Engineer: This site on a DUF971 domain-containing protein sets greasy and aromatic strand residues beside loops that carry glutamates. How does a nanobody cover the nonpolar surface while accommodating those charges?

The target sequence is: MPHDNTISAIALNDGAVTITWADDTVSTLSAQYLRVNCACAECVEEWTNRKLLDPATVPTNLQAEDYLMVGKYAVQFLWSDGHYTGIYPFDMLRSLVDRQAASG

The starting nanobody is: QVQLVESGGGLVQAGGSLRLSCAASGRTSSYPFMGWFRQAPGKEREFVAVVLWHYDYTDYAHSVKGRFTISRDNAKNTVYLQMNSLKPEDTAVYYCAVWRFYSRRNSADYWGQGTQVTVSS

Predicted structure:
């Protein structure tokens, strides 16, 4: 069955991003976790998928300062370290939630 | 700093087609959105289409949806606008643009020089 990863709401607070999905379930991810997993062209090399971002450079007190919805497709975050090029498709956010729970 | 070079504009009869190209150079990784705006005489510059680099997302102004297709060639840092079923109201200078934050408003960070598209009836 097709997986519906539509996001109905995002809340930013206290170094966390809280996602409300269309089925009203709620997921919480730390800003640091999201930032470390950024897949943009500044953080990941497109051709090799080599990680360009050194995770150690991401502050433990990182905040998500703002966000924008990119249609019904993705979320763009503005991080407190000034990084803004990260685009997180809804399916990617679901995968990050699942990965966090599995490592948990 | 990003440099944008448009090509492919011209004169075409209504119902015809044109393909615009925009080659980007410079620090393009800082600008995840690339696309097209247009400005007709006496009008404000308006959004036409956008594509994300490295993702399968596109969006269009209502007035061009179904007639125009934006696409990209990541290896060449080039974005294309295929314009089909052209109408006289599509007559405008078409500007390639890049921007940092998702927006359908005239808020691009860098602009090309523009290429004229003229659609005769």
């Amino acid at each position: 069955m097709p997986h519906d990863n539509t996001i109905s709401a995002i809340a930013l607070n206290d170094g966390a991003v809280t996602i409300t999905w269309a089925d009203d379930t709620v997921s919480t991810l730390s800003a640091q976790y999201l930032r470390v997993n950024c897949a943009c062209a500044e953080c990941v090399e497109e051709w090799t998928n080599r990680k360009l971002l050194d995770p150690a450079t991401v502050p433990t007190n990182l905040q998500a300062e703002d966000y924008l919805m990119v249609g019904k497709y993705a979320v763009q975050f503005l991080w407190s370290d000034g990084h803004y090029t990260g685009i997180y498709p809804f399916d990617m956010l679901r995968s990050l939630v699942d990965r966090q729970a599995a490592s948990g | 700093q990003v440099q944008l070079v448009e090509s492919g504009g011209g004169l075409v009869q209504a119902g015809g087609s044109l393909r615009l190209s925009c080659a980007a150079s410079g620090r393009t990784s800082s600008y995840p959105f690339m696309g097209w705006f247009r400005q007709a005489p006496g009008k404000e510059r308006e959004f036409v289409a956008v594509v994300l680099w490295h993702y399968d997302y596109t969006d269009y102004a209502h007035s061009v949806k179904g007639r125009f297709t934006i696409s990209r060639d990541n290896a060449k840092n080039t974005v294309y606008l295929q314009m089909n079923s052209l109408k006289p109201e599509d007559t405008a200078v078409y500007y390639c643009a890049v921007w940092r934050f998702y927006s359908r408003r005239n808020s691009a960070d860098y602009w090309g020089q523009g290429t004229q598209v003229t659609v005769s009836s």

Analyst: All the structures and outcomes here come from models, not measurements. Numbering is sequential along each chain, with no antibody scheme. At the start, the binder's F33, L52, Y55 and Y57 cover the target's V70, Y73, I87 and P89, while CDR3 lies against L68, V70, Q76 and Y84. The binder's S30 hydrogen-bonds to the target's E42, and its H54 and N74 to E46.

Engineer: Every substitution is in the binder, made on the best design so far. What comes of R100->H with Y102->K in CDR3?

Analyst: The pair is predicted to be strongly deleterious. R100 rests on the target's Y84, Y102 rests on V70, and both make backbone hydrogen bonds to Q76. The variant has no reliable pose. Shortening one side chain and putting charge beside a valine could each contribute.

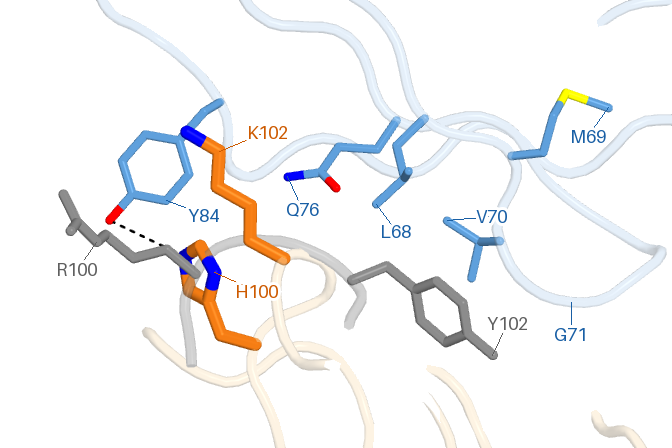
R100->H and Y102->K near the target's V70, Q76 and Y84, with old side chains gray, new ones orange and target residues blue. Dashes in these pictures mark polar contacts in a single prediction; some don't hold up in repeat predictions, and the text doesn't count them.

Engineer: And L52->W in CDR2?

Analyst: It scores far below the start. Leucine sits against the target's I87, and with tryptophan the complex cannot be placed with confidence. The indole is probably too bulky for that space.

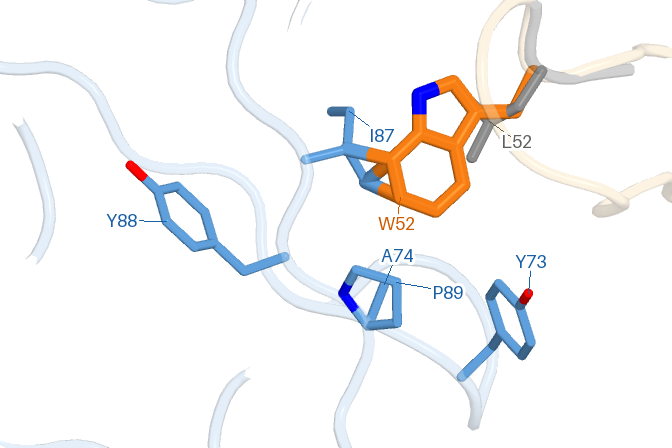
L52->W beside the target's Y73, I87 and P89.

Engineer: How about L52->A together with F101->R?

Analyst: Expect a much weaker binder, with no dependable pose. Alanine shortens the reach toward the target's I87, and arginine puts a charge where the CDR3 phenyl ring meets L68 and Y84. Either could be responsible.

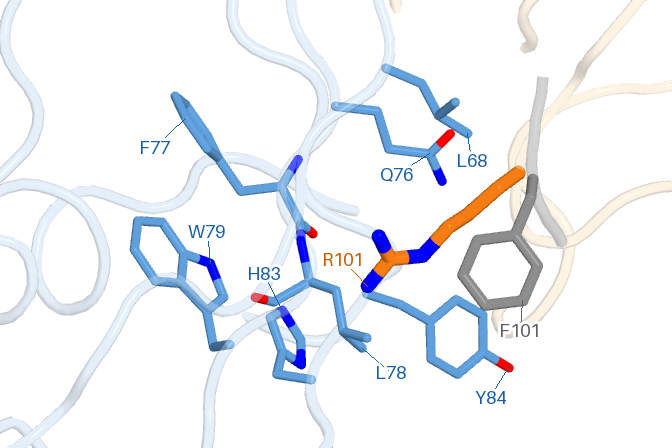
F101->R near the target's L68, L78 and Y84, laid onto the earlier design's pose.

Engineer: What does P32->G do in CDR1?

Analyst: It is computed to be highly unfavorable. Proline lies against the target's T85, and the glycine variant finds no clear docking position. Glycine removes the ring and frees the backbone, so both contact and loop shape may suffer.

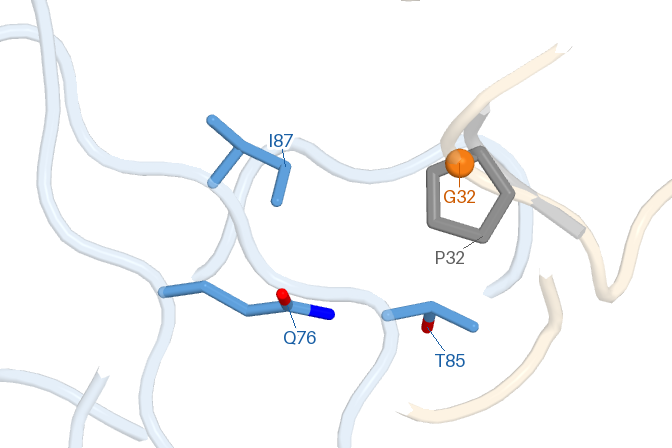
P32->G near the target's T85 and I87, laid onto the earlier design's pose.

Engineer: And F33->L combined with Y55->K?

Analyst: That design scores far lower, and its placement is uncertain. F33 touches the target's V70, Q76 and I87, while Y55 covers Y73, I87 and P89 and hydrogen-bonds to the I87 backbone. Losing both rings over a largely nonpolar patch is a plausible cause, though their shares cannot be separated.

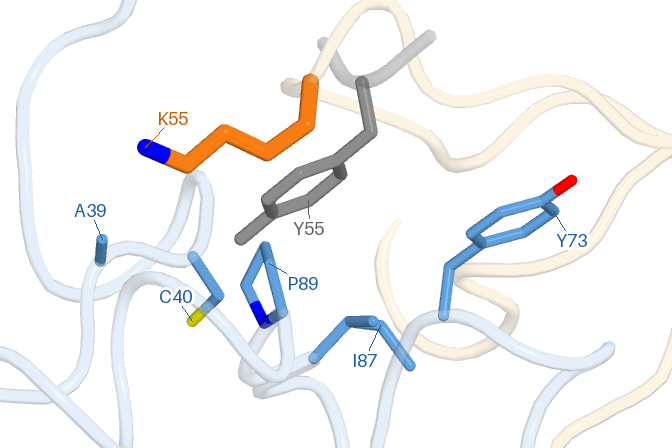
Y55->K among the target's Y73, I87 and P89.

Engineer: What about D56->E with Y102->I?

Analyst: The prediction is severely deleterious, with no trustworthy pose. D56 in CDR2 only grazes the target's Y73, whereas Y102 meets V70 and bonds to Q76 through backbone. A beta-branched isoleucine might disturb that arrangement, but the glutamate cannot be cleared of blame.

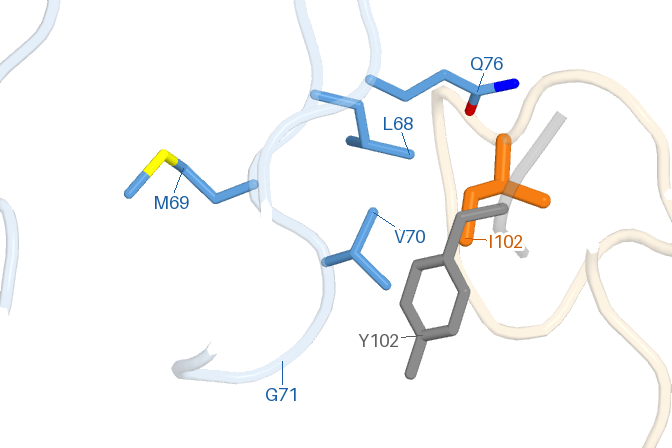
Y102->I near the target's V70 and Q76.

Engineer: How does P32->T fare?

Analyst: It is expected to bind much more weakly. The contact with the target's T85 gives way to an unresolved pose. Threonine has a side chain to offer yet fares badly, as glycine does, which suggests that proline's ring or its backbone restraint matters.

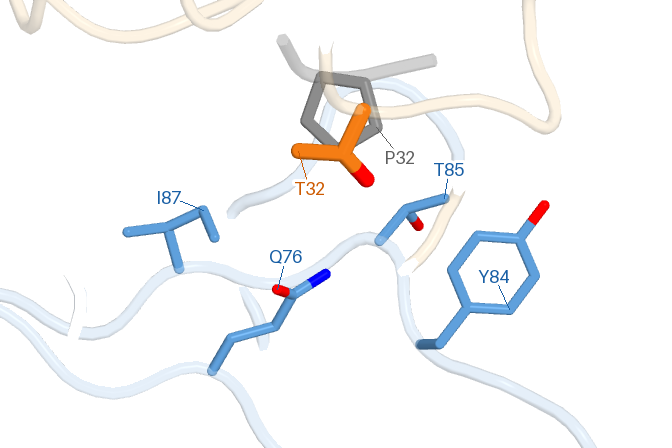
P32->T beside the target's T85 and I87.

Engineer: And S30->Y alongside P32->T?

Analyst: This also scores far below the start. S30 hydrogen-bonds to the target's E42 and, through backbone, to Y84, and the variant has no settled pose. Since P32->T does this alone, the round says little about tyrosine.

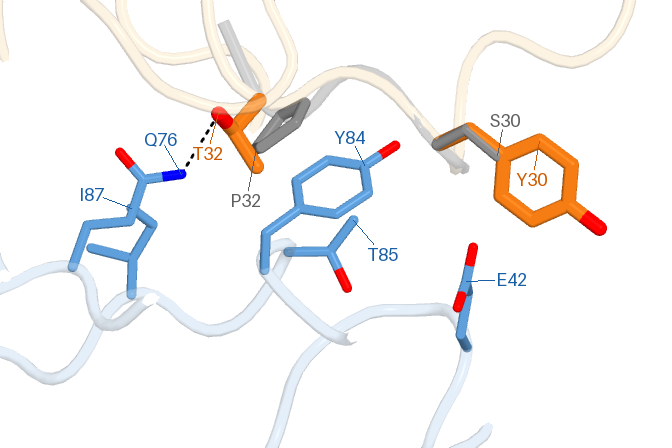
S30->Y and P32->T near the target's E42, Y84 and T85.

Engineer: What happens with L52->W plus Y57->F?

Analyst: The combination is computed to be very unfavorable. L52 meets the target's I87 and Y57 lies on V70 and Y73, but the variant cannot be positioned reliably. L52->W is enough to cause that, so the value of the Y57 hydroxyl stays unknown.

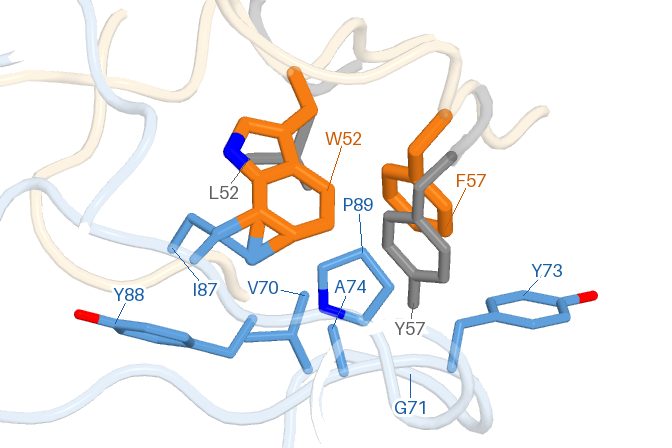
L52->W and Y57->F near the target's V70, Y73 and I87.

Engineer: And Y57->Q on its own?

Analyst: A much weaker binder is predicted, with no convincing pose. A flexible, polar amide is probably a poor replacement for the flat ring that covers the target's V70 and Y73.

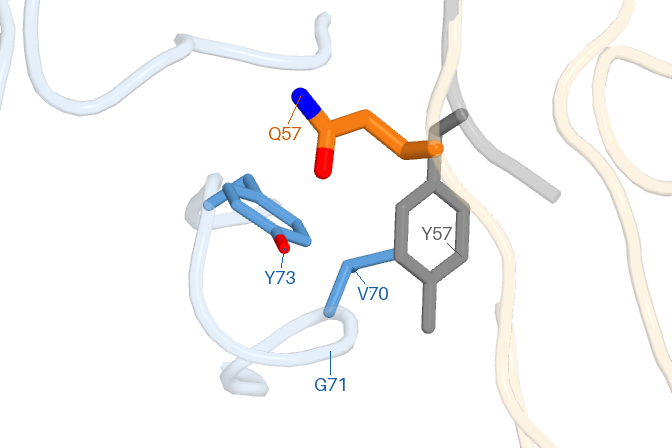
Y57->Q facing the target's V70, G71 and Y73.

Engineer: What about S30->A with Y57->W?

Analyst: The pair is predicted to be beneficial and becomes the best design so far. A30 gives up the hydrogen bond to the target's E42 but keeps the backbone bond to Y84. W57 still covers V70 and Y73, perhaps more fully with its broader ring, though neither substitution is isolated. Elsewhere, P32 gains contact with I87 and F101 with Q76, while F33 leaves Q76 and Y102 loses its hold on V70 and Q76.

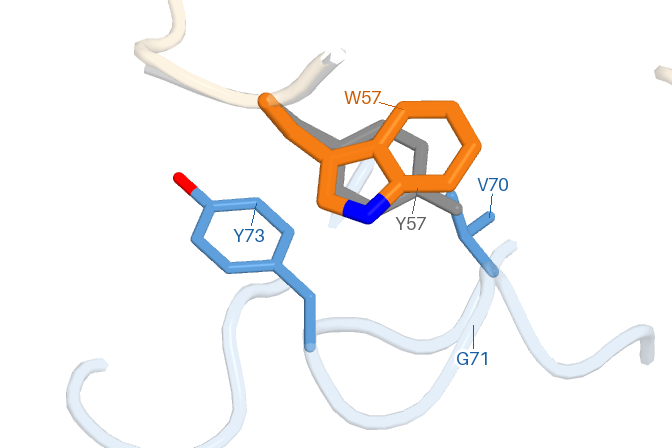
Y57->W against the target's V70, G71 and Y73.

Engineer: With A30 and W57 carried forward, how do S29->E and R100->L fare?

Analyst: They score far below that design, and no firm pose emerges. S29 in CDR1 now hydrogen-bonds to the target's E42, so glutamate would bring like charges together. Leucine may also fail to reproduce the way R100 lies along Y84 while bonding to Q76 through backbone.

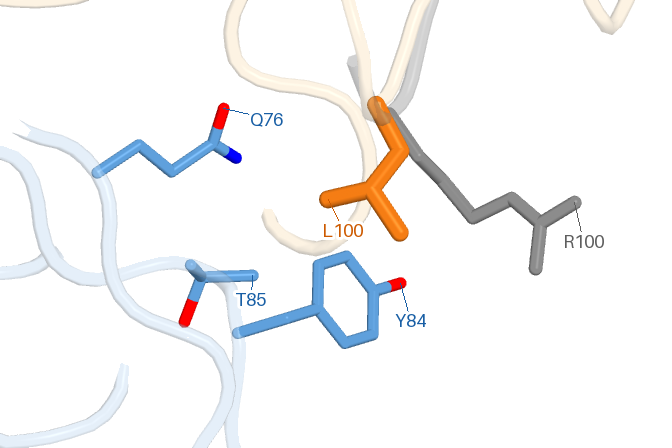
R100->L near the target's Q76, Y84 and T85, laid onto the earlier design's pose.

Engineer: And P32->R with F33->L?

Analyst: That is computed to be strongly unfavorable, leaving the docking uncertain. P32 touches the target's T85 and I87, and F33 touches V70 and I87. The other proline replacements make P32->R a sufficient suspect, so leucine cannot be judged separately.

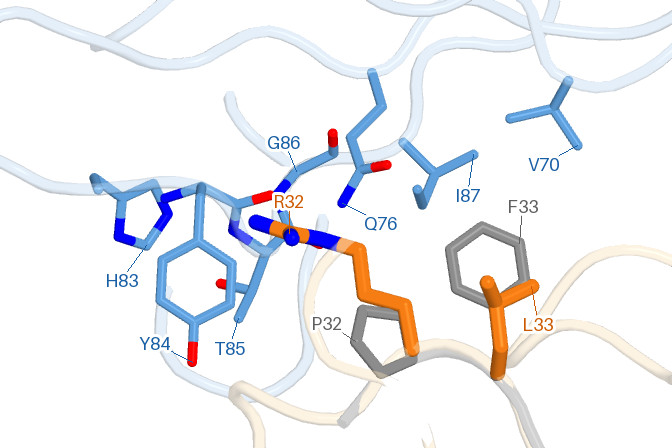
P32->R and F33->L near the target's V70, T85 and I87, laid onto the earlier design's pose.

Engineer: What does W53->R do in CDR2?

Analyst: It is expected to give a stronger binder, and it is kept. Tryptophan makes no consistent contact with the target, whereas arginine leans on A41 and forms a salt bridge with E46. The gain likely comes from putting a long, positive side chain within reach of that carboxylate.

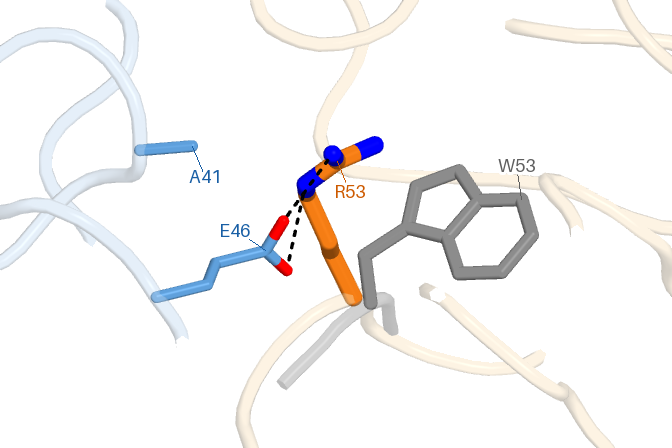
W53->R beside the target's A41 and E46.

Engineer: Now that R53 is in, what about F101->Y?

Analyst: It scores far below the best design so far. Phenylalanine contacts the target's Q76 and Y84, and tyrosine contacts L68 and Y84. Y102 regains V70 and its backbone bond to Q76, while H54 loses contact with E46. These modest shifts do not readily explain so large a drop.

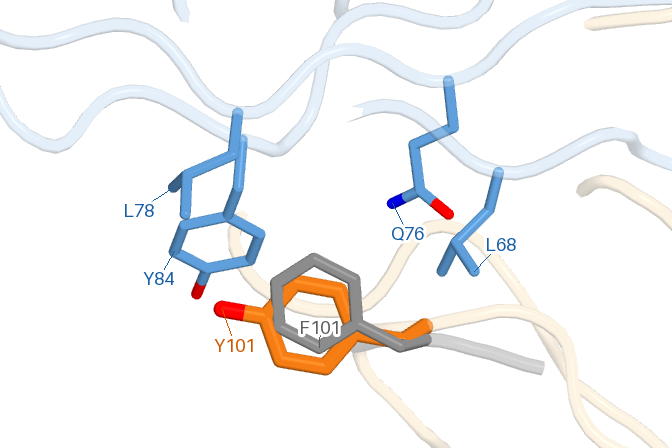
F101->Y among the target's L68, Q76, L78 and Y84.

Engineer: And S29->D with A30->V?

Analyst: Together they are predicted to be highly deleterious, with no credible pose. In this design S29 rests on the target's A41, and A30 bonds through backbone to Y84. Aspartate may be repelled by nearby E42, or valine may crowd the backbone bond.

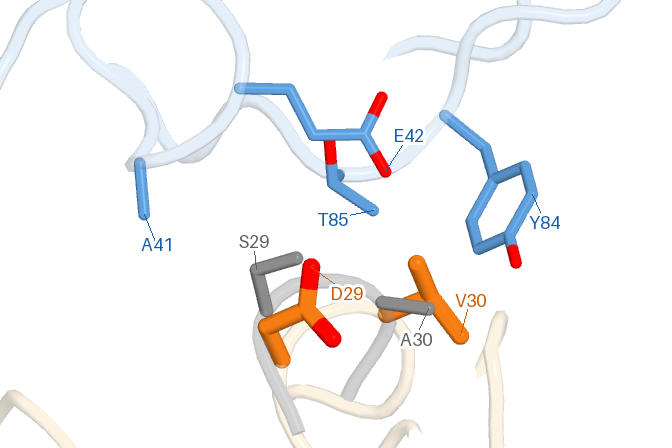
S29->D and A30->V near the target's A41, E42 and Y84.

Engineer: How about L52->I?

Analyst: It is predicted to be neutral, so leucine stays. Both isomers touch the target's Y73 and I87. Set beside the tryptophan result, this suggests a space suited to a medium aliphatic side chain, with some freedom in branching.

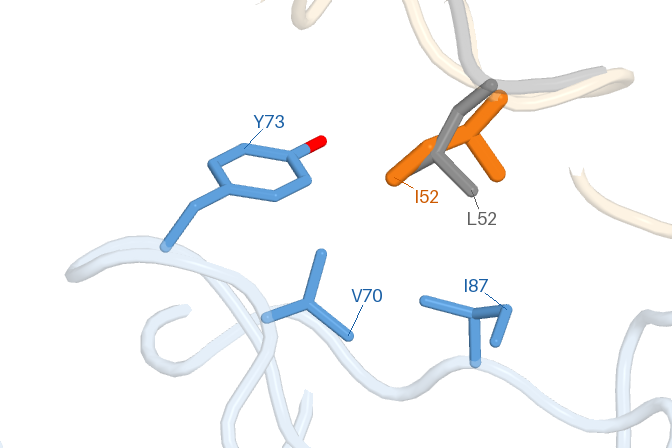
L52->I near the target's V70, Y73 and I87.

Engineer: What comes of R53->Y with H54->D?

Analyst: A far weaker binder is expected, and its pose is undetermined. R53 and H54 both contact the target's A41 and E46. The pair removes the salt bridge and adds an acid, so this stretch of CDR2 may no longer complement E46.

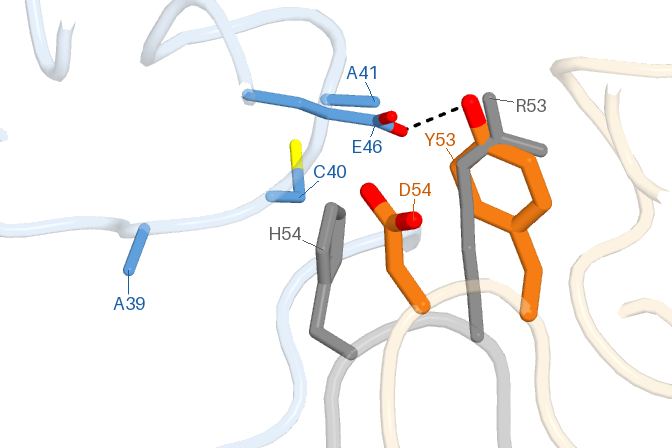
R53->Y and H54->D near the target's C40, A41 and E46.

Engineer: And H54->D with F101->Y?

Analyst: This pair is computed to be favorable and becomes the best design so far. Histidine lies against the target's A41 and E46, whereas aspartate only brushes C40 and A41. Y101 trades Q76 for L68 and L78 while keeping Y84, and Y102 recovers V70 and its backbone bond to Q76. Since F101->Y alone scores far lower, D54 makes the difference when tyrosine is present, though the contacts do not show why. Aspartate is evidently acceptable here with R53 retained, but its effect alone is unknown.

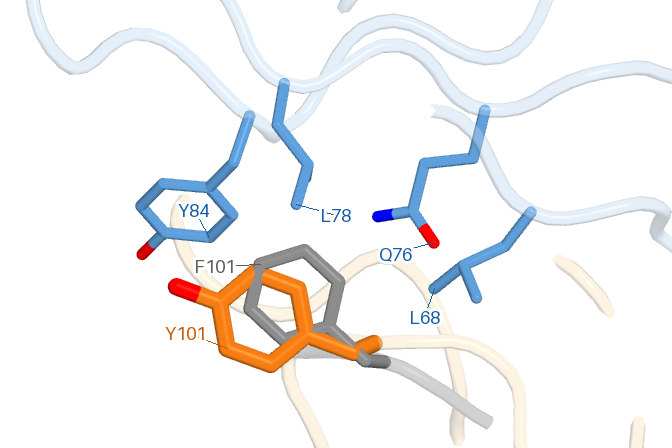
F101->Y beside the target's L68, Q76, L78 and Y84.

Engineer: Which design is best overall?

Analyst: That one, carrying S30->A, W53->R, H54->D, Y57->W and F101->Y. It scores far above the start, and its interface is modelled with confidence.

Its sequence is: QVQLVESGGGLVQAGGSLRLSCAASGRTSAYPFMGWFRQAPGKEREFVAVVLRDYDWTDYAHSVKGRFTISRDNAKNTVYLQMNSLKPEDTAVYYCAVWRYYSRRNSADYWGQGTQVTVSS

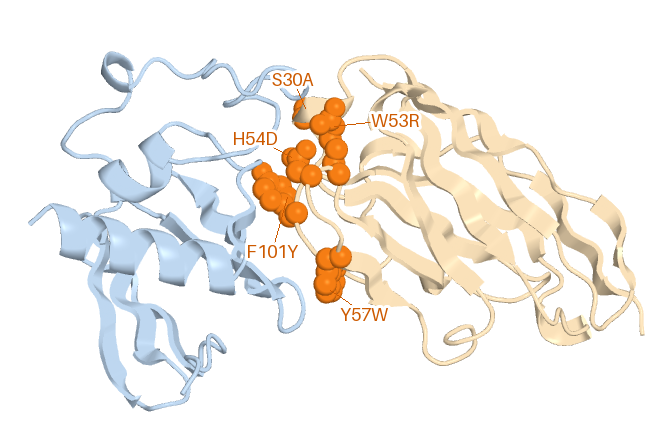
The final complex, with the target pale blue, the binder pale orange and side chains that differ from the start as orange spheres.

Engineer: So what does this target want from a binder?

Analyst: The predictions favor broad nonpolar cover for the target's V70, Y73, I87 and P89. The binder supplies it with aromatic rings at 33, 55 and 57, leucine or isoleucine at 52, and proline at 32 against T85 and I87. In CDR3, R100 and Y102 make backbone bonds to Q76, while an aromatic at 101 meets Y84. Tyrosine there is favored only together with D54.

The target's acidic loop is best met by positive charges and hydrogen-bond donors. The binder's R53 and framework N74 engage E46, and its R27 and S29 engage E42. A small residue at 30 accompanies the backbone bond to Y84.

The clearest things to avoid are replacing P32, tryptophan at 52, glutamine at 57 and Y101 with H54 still in place. Acids at 29 and losing R53, R100 or the rings at 33, 55 and 102 also look unfavorable, though that evidence comes from paired substitutions.